# Minibinder mutants against ThiS

The target was the thiamine biosynthesis protein ThiS from Bacillaceae.

Target sequence: MKLKINGDVVQVPDALKSVKELLEHLKLNDQIIIAEVNEEIIQNEKQNNTQIKENDKIELVRFVGGG

Starting binder sequence: SRRRRLLRFFRSLTAAEFLALSDDEILRRVVAAARVEVASIDEAREKFRIARAENGDMQLAFENEGGRRQAVDITVPKDPGAPLRVRPAEFVQ

This is the structural model for those sequences.
Amino acid sequence: MKLKINGDVVQVPDALKSVKELLEHLKLNDQIIIAEVNEEIIQNEKQNNTQIKENDKIELVRFVGGG
Amino acid sequence: SRRRRLLRFFRSLTAAEFLALSDDEILRRVVAAARVEVASIDEAREKFRIARAENGDMQLAFENEGGRRQAVDITVPKDPGAPLRVRPAEFVQ
Repeated sequence: MKLKINGDVVQVPDALKSVKELLEHLKLNDQIIIAEVNEEIIQNEKQNNTQIKENDKIELVRFVGGG
Repeated sequence: SRRRRLLRFFRSLTAAEFLALSDDEILRRVVAAARVEVASIDEAREKFRIARAENGDMQLAFENEGGRRQAVDITVPKDPGAPLRVRPAEFVQ
């Protein structure tokens, strides 16, 4: 499926169903990531239960100054 | 810088003051604090993209003076008199 991630169109496996699975696919699962799906903030505890679909607009950010 | 001015603006607000503002009121104050000229509220919304959680937490995304995307993360504490938690953020990738 095709997603818009941080302004770029990205192809990802159709098997990815959730925000958490997307983060694992991108190798971001060991970081504290703020995820937004279609302008809604997905709080960390909801990332496993938030579905992603074709053409979703996703913004992934992290805090500055930690690294 | 634009982000530093926005951090200062949001850090001047309590949770209660912030939650009392509509997104349009926030955008008007944001464009003023960032010293960005806009012709309309729609242009402000395009340049300063708001994302929200149900509890009122907010992520503000914008471009800096050099055209690089940046963000400010606003976490609303439960105490209405407490100041906002405001942190700079950056886009991954």

All structures and outcomes described here were predicted by computation, and none was measured.

1. Scoring of Q59R placed it above the starting design in predicted binding. On binder strand 2, Gln59 had rested against target Glu36 and Ile41. Arginine formed a salt bridge with Glu36, hydrogen-bonded to the backbone of target Ile34 and lay against Ile41 and Val61. A long, positive side chain probably suited the acidic Glu36, which binder Arg49 now engaged too. This mutant became the current lead.

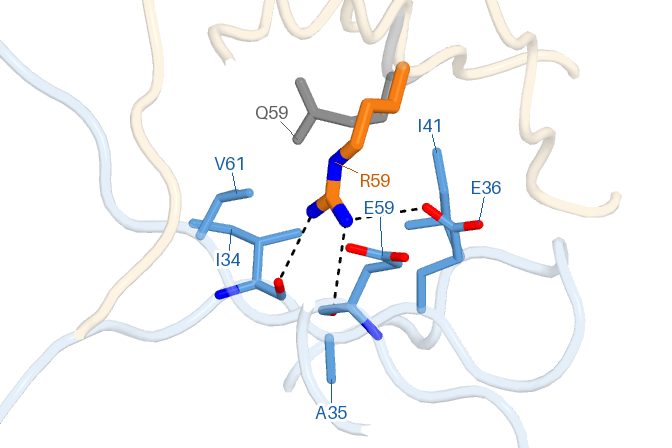
Q59R near target Ile34, Glu36, Ile41 and Val61, with the old side chain gray, the new one orange and target residues blue. The close-ups each come from a single predicted structure, whose polar contacts are dashed; the text goes by what most predictions agree on, which may be fewer bonds.

2. E90K was predicted to be unfavorable for binding. Glu90, on binder strand 4, had paired with target Arg62 through both a backbone hydrogen bond and a salt bridge. Lysine kept the backbone bond but set a positive charge beside the arginine, a likely source of repulsion. Binder Ala89 also lost touch with target Phe63.

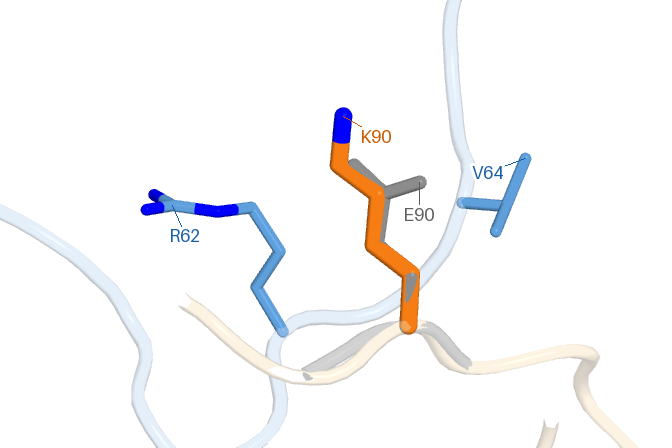
E90K beside target Arg62 and Val64.

3. When A53V and E90S were applied to the current lead, predicted binding fell sharply. Ala53, on binder strand 1, had only grazed target Ile41, while Glu90 had bridged to target Arg62. The mutant could not be placed reliably on the target, so there were no new contacts to explain the drop, and neither swap could be singled out.

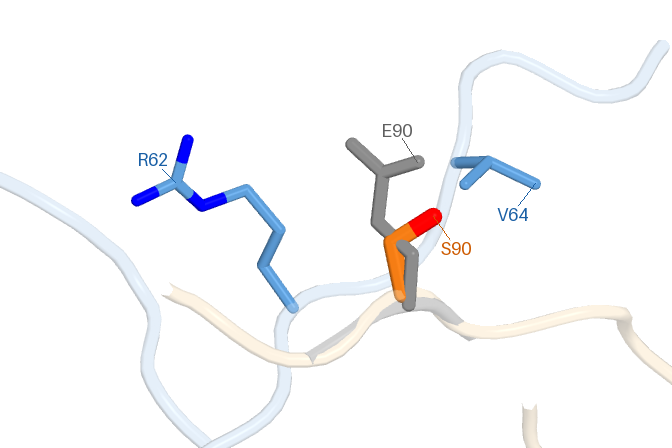
E90S with target Arg62 and Val64.

4. The E54R mutant seemed, in the model, to bind about as strongly as the current lead. Binder loop residue Glu54 had sat near the like charge of target Glu40, and arginine turned that into a salt bridge. Hydrogen bonds from binder Arg52 to target Glu39 and from binder Arg69 to target Asn6 disappeared, perhaps cancelling the gain. The swap was not kept.

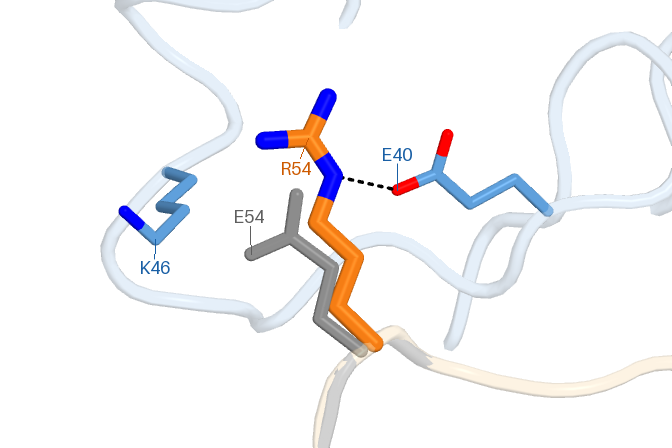
E54R near target Glu40 and Lys46.

5. Scoring put R3A with R59Q far below the current lead in predicted binding. Arg3, on binder helix 1, had merely brushed target Val64, and alanine made no lasting contact. Returning to Gln59 removed the salt bridge to target Glu36 and the contacts with Ile34, Ile41 and Val61. Given the first mutant, that reversal probably contributed, although R3A may have added to the loss.

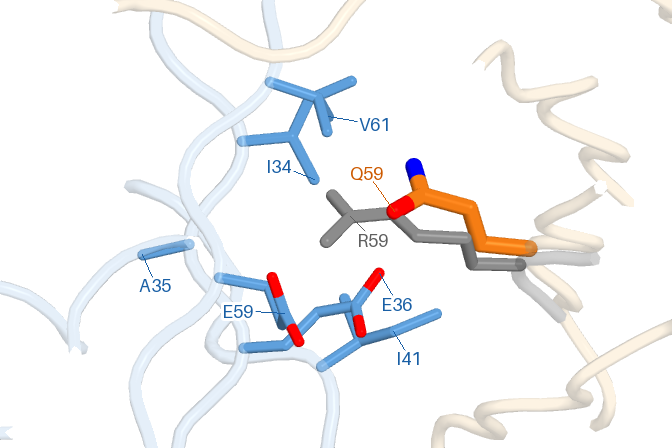
R59Q among target Ile34, Glu36, Ile41 and Val61.

6. R87I was unfavorable for modelled binding. Both side chains leaned on target Phe63 from binder strand 4, so the local contact did not explain the result. Elsewhere, binder Ala89 parted from Phe63 and binder Arg52 lost its backbone bond to target Glu39, suggesting that the branched isoleucine shifted the fit.

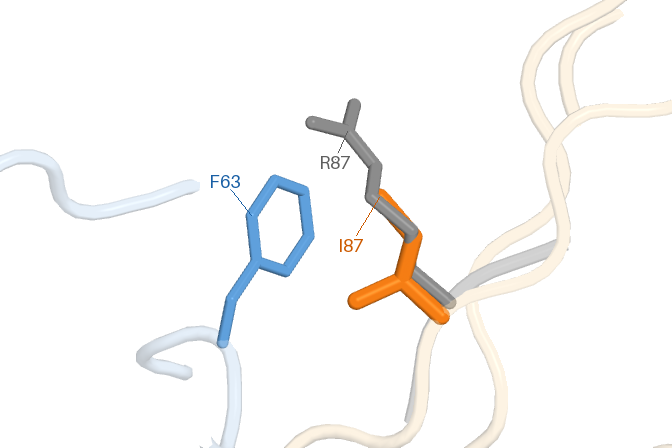
R87I next to target Phe63.

7. With A51L applied, expected binding went down steeply. Ala51, on binder strand 1, had been tucked against target Glu36 and Glu39, right beside the backbone pairing made by binder Arg52. The leucine mutant gave no trustworthy arrangement of the complex, possibly because there was too little room for a larger side chain.

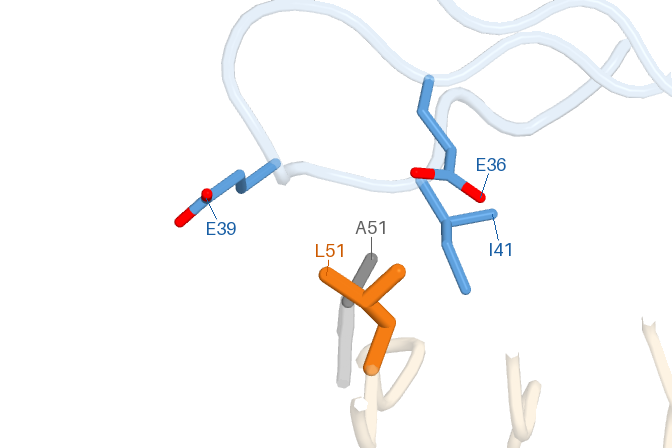
A51L near target Glu36, Glu39 and Ile41.

8. The R59L mutant appeared in the prediction to bind less strongly than the current lead. Leucine preserved the nonpolar contacts with target Ile41 and Val61 but could supply neither the salt bridge to Glu36 nor the hydrogen bond to Ile34. Other contacts were both gained and lost. Hydrophobic contact alone seemed a poor substitute for arginine's charged tip.

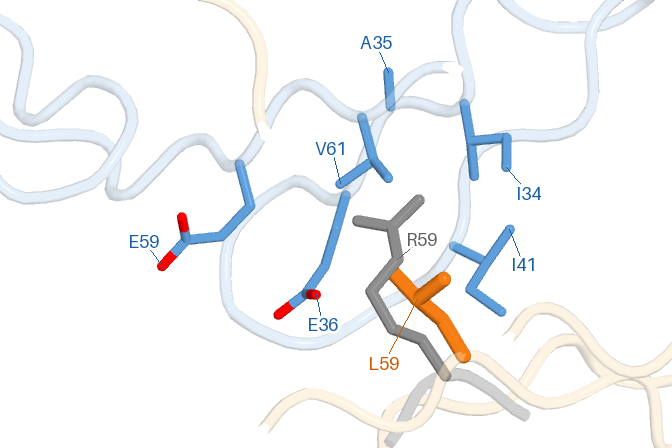
R59L with target Ile34, Glu36, Ile41 and Val61.

9. Scoring of R59N with E90D placed predicted binding far below that of the current lead. No dependable binding mode emerged. Asparagine lacked the charge that binder Arg59 had offered target Glu36, and aspartate shortened the binder's reach toward target Arg62. The other swaps at position 59 made R59N a plausible cause, but it was not tested alone.

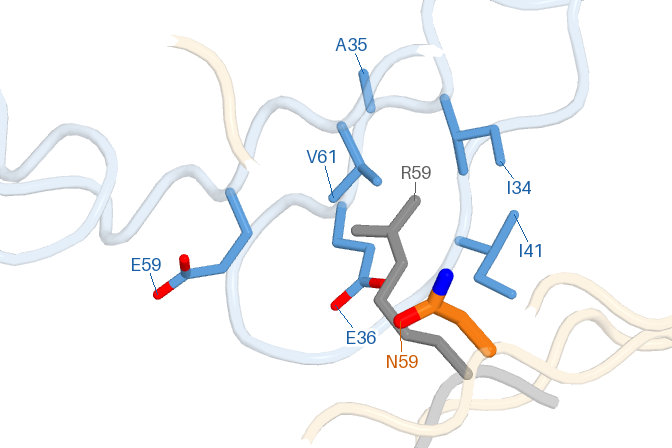
R59N near target Ile34, Glu36, Ile41 and Val61.

10. R52H with V92D was computed to be highly unfavorable for binding. Binder Arg52 had paired its backbone with target Glu39 and Ile41. Val92, just past binder strand 4, had nestled against target Leu60, Val61 and Arg62. A charge on that largely nonpolar patch could be costly, but the mutant's placement was uncertain and either swap might have been responsible.

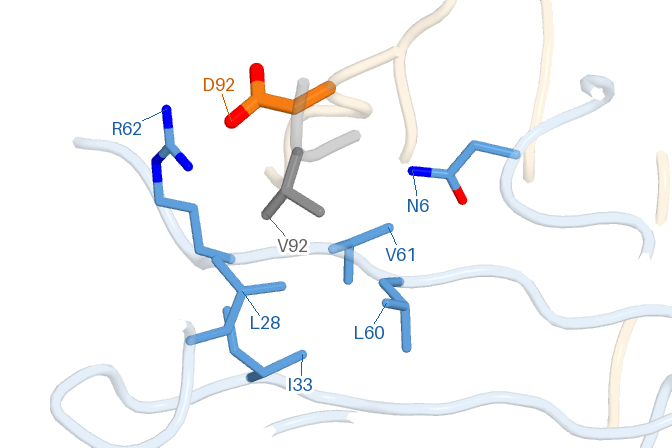
V92D, laid onto the earlier design's pose, among target Asn6, Leu28, Leu60, Val61 and Arg62.

11. Applying R49Y and A53L lowered predicted binding greatly. Both sat on binder strand 1, where Arg49 had formed a salt bridge with target Glu36 and Ala53 had lightly touched target Ile41. The model did not settle on a complex, so lost charge and added bulk remained only possible explanations.

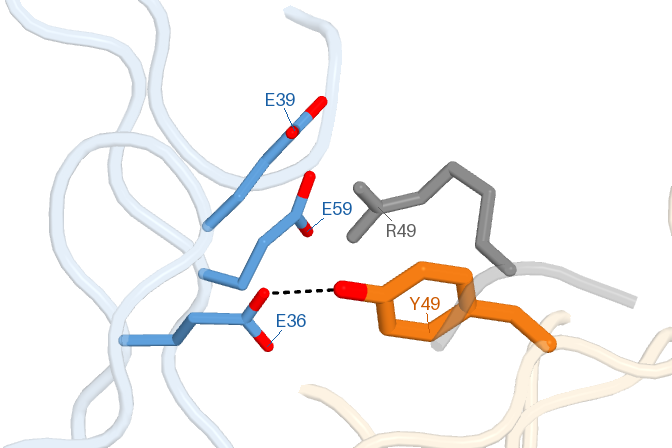
R49Y near target Glu36, Glu39 and Glu59.

12. The mutant carrying A53S and E90D was predicted to bind about as strongly as the current lead. Binder Ser53 made fuller contact with target Ile41. Binder Asp90 kept the backbone bond to target Arg62 and the contact with Val64, but lost the salt bridge. Either that bridge was dispensable or the serine compensated. Neither swap was carried forward.

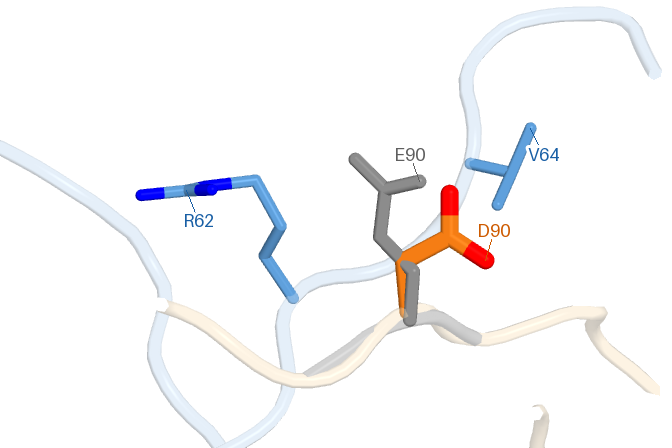
E90D beside target Arg62 and Val64.

13. Scoring left R4E with P88A level with the current lead in predicted binding. Position 4, on binder helix 1, had no persistent target contact before or after. On binder strand 4, Ala88 gave up proline's packing against target Val64 but retained the backbone hydrogen bond, which may have been the more important interaction. The lead stayed unchanged.

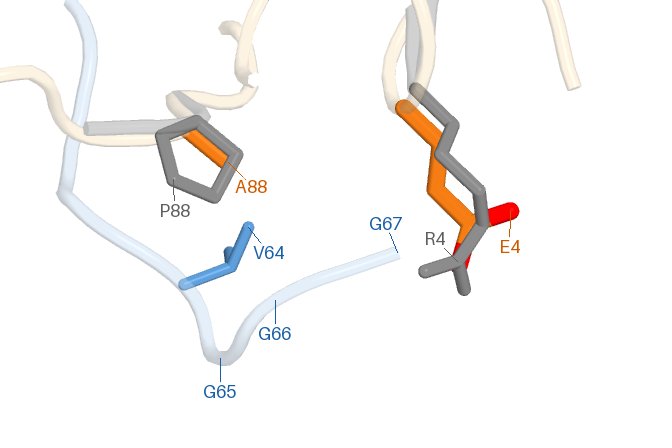
P88A and R4E with target Val64, Gly65, Gly66 and Gly67.

14. R49N was unfavorable for predicted binding. Binder Arg49 had reached target Glu36 with a salt bridge, whereas the shorter, neutral asparagine found no stable partner. Binder Arg69 also lost its hydrogen bond to the backbone of target Asn6. This acidic part of the target seemed to prefer a long, positive side chain.

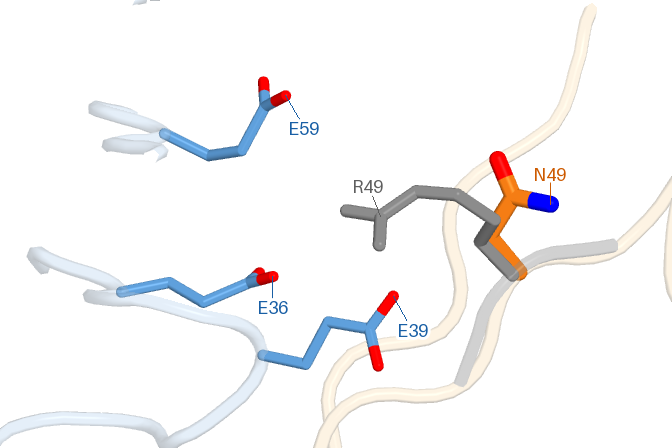
R49N with target Glu36, Glu39 and Glu59.

15. When R52M and E90H were applied, computed binding dropped a long way. Both binder positions had made backbone hydrogen bonds, Arg52 with target Glu39 and Ile41, and Glu90 with target Arg62. Such bonds can survive a change of side chain, and without a reliable model of the complex the cause remained unclear.

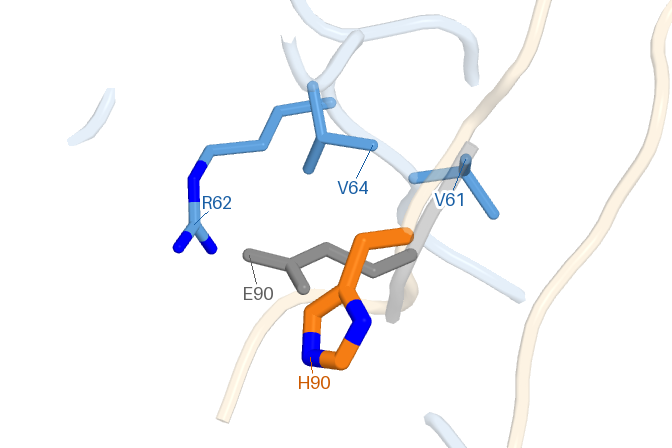
E90H near target Val61, Arg62 and Val64.

16. The mutant with R5K and D73V seemed, in the model, to bind much more strongly than the current lead. Position 5, on binder helix 1, made no sustained target contact in either form. On binder strand 3, Asp73 had lain against target Phe63, and valine touched both Phe63 and Ile34. Replacing a charge with a nonpolar group on this hydrophobic patch was the likelier explanation, though the swaps were not separated. Binder Ala53 and Val92 gained contacts with target Gln43 and Leu28, respectively, while binder Arg49 let go of target Glu36 and binder Arg59 of target Ile34 and Ile41. Both swaps joined Q59R in the current lead.

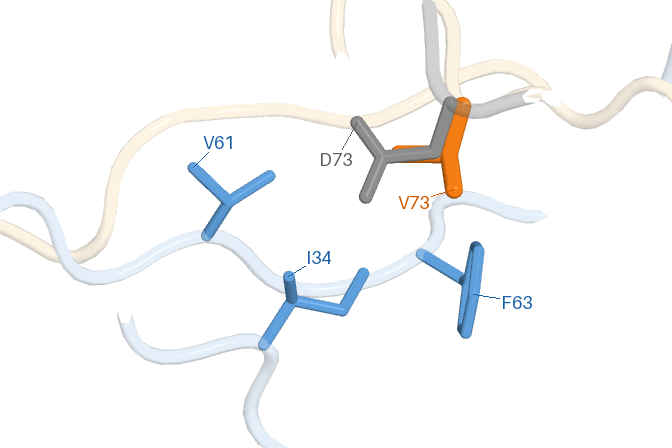
D73V among target Ile34, Val61 and Phe63.

17. Scoring of I50Y with A51R placed the pair far below the current lead in predicted binding. Binder Ile50 had skimmed target Glu39, and tyrosine held no contact. Binder Arg51 added salt bridges to target Glu36 and Glu39, yet binder Arg49 lost its own bridge to Glu39, and binder Arg52 lost its backbone bond to target Ile41. As with A51L, bulk at position 51 may have disturbed the strand pairing, though a role for I50Y was not excluded.

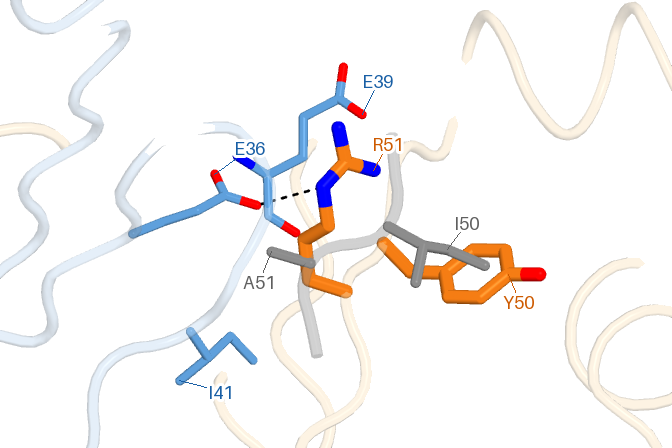
A51R and I50Y near target Glu36, Glu39 and Ile41.

18. M58L was neutral for modelled binding. On binder strand 2, methionine and leucine each made only glancing contact with target Ile41, and the other contacts held steady. The position seemed too peripheral for this conservative swap to matter, and Met58 stayed.

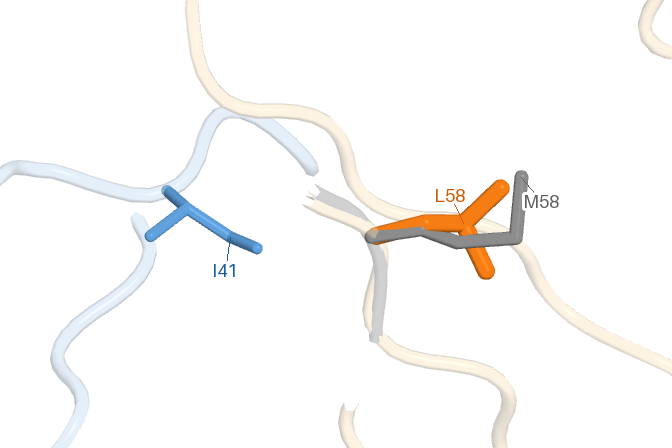
M58L beside target Ile41.

19. With V73M applied, predicted binding stayed roughly flat. Methionine covered target Ile34 and Phe63 as valine had, suggesting that nonpolar character mattered more here than exact shape. Binder Arg59 regained contact with target Ile41, while binder Ala53 lost target Gln43. Val73 was retained.

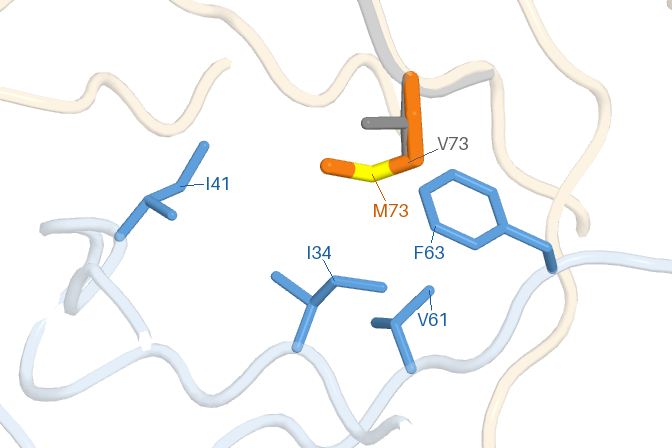
V73M with target Ile34, Ile41, Val61 and Phe63.

The best design overall was mutant 16, which carried R5K, Q59R and D73V. It was predicted to bind far better than the starting design, and its interface was modelled with confidence.

Final binder sequence: SRRRKLLRFFRSLTAAEFLALSDDEILRRVVAAARVEVASIDEAREKFRIARAENGDMRLAFENEGGRRQAVVITVPKDPGAPLRVRPAEFVQ

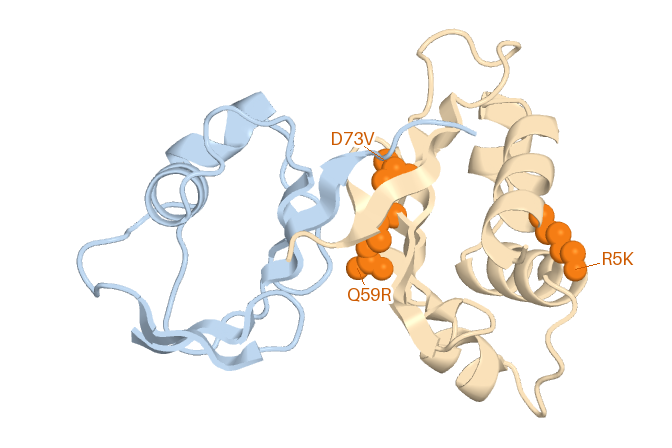
The whole final complex, with the target pale blue, the binder pale orange and the side chains changed by R5K, Q59R and D73V as orange spheres.

The predictions favored a binder that paired its backbone with two stretches of ThiS: Arg52 with target Glu39 and Ile41, and Pro88, Glu90 and Val92 with target Val64, Arg62 and Leu60. They favored arginine at binder positions 49 and 59, facing target Glu39 and Glu36, and a small residue at position 51. The best-scoring designs had nonpolar valine or methionine at binder position 73, against target Ile34 and Phe63. They also kept Arg87, Val92 and the never-varied Phe91 along the target strand from Glu59 to Phe63, with an acidic residue at binder position 90 beside target Arg62.

The predictions disfavored removing the positive charge at binder position 49 or 59, adding bulk at 51, and placing isoleucine at 87 or lysine at 90. Larger hydrophobic residues at 53, replacements of Arg52 and aspartate at 92 also looked risky, although each was seen only alongside another swap. Added salt bridges did not improve predicted binding in the mutants where backbone pairing was lost with them.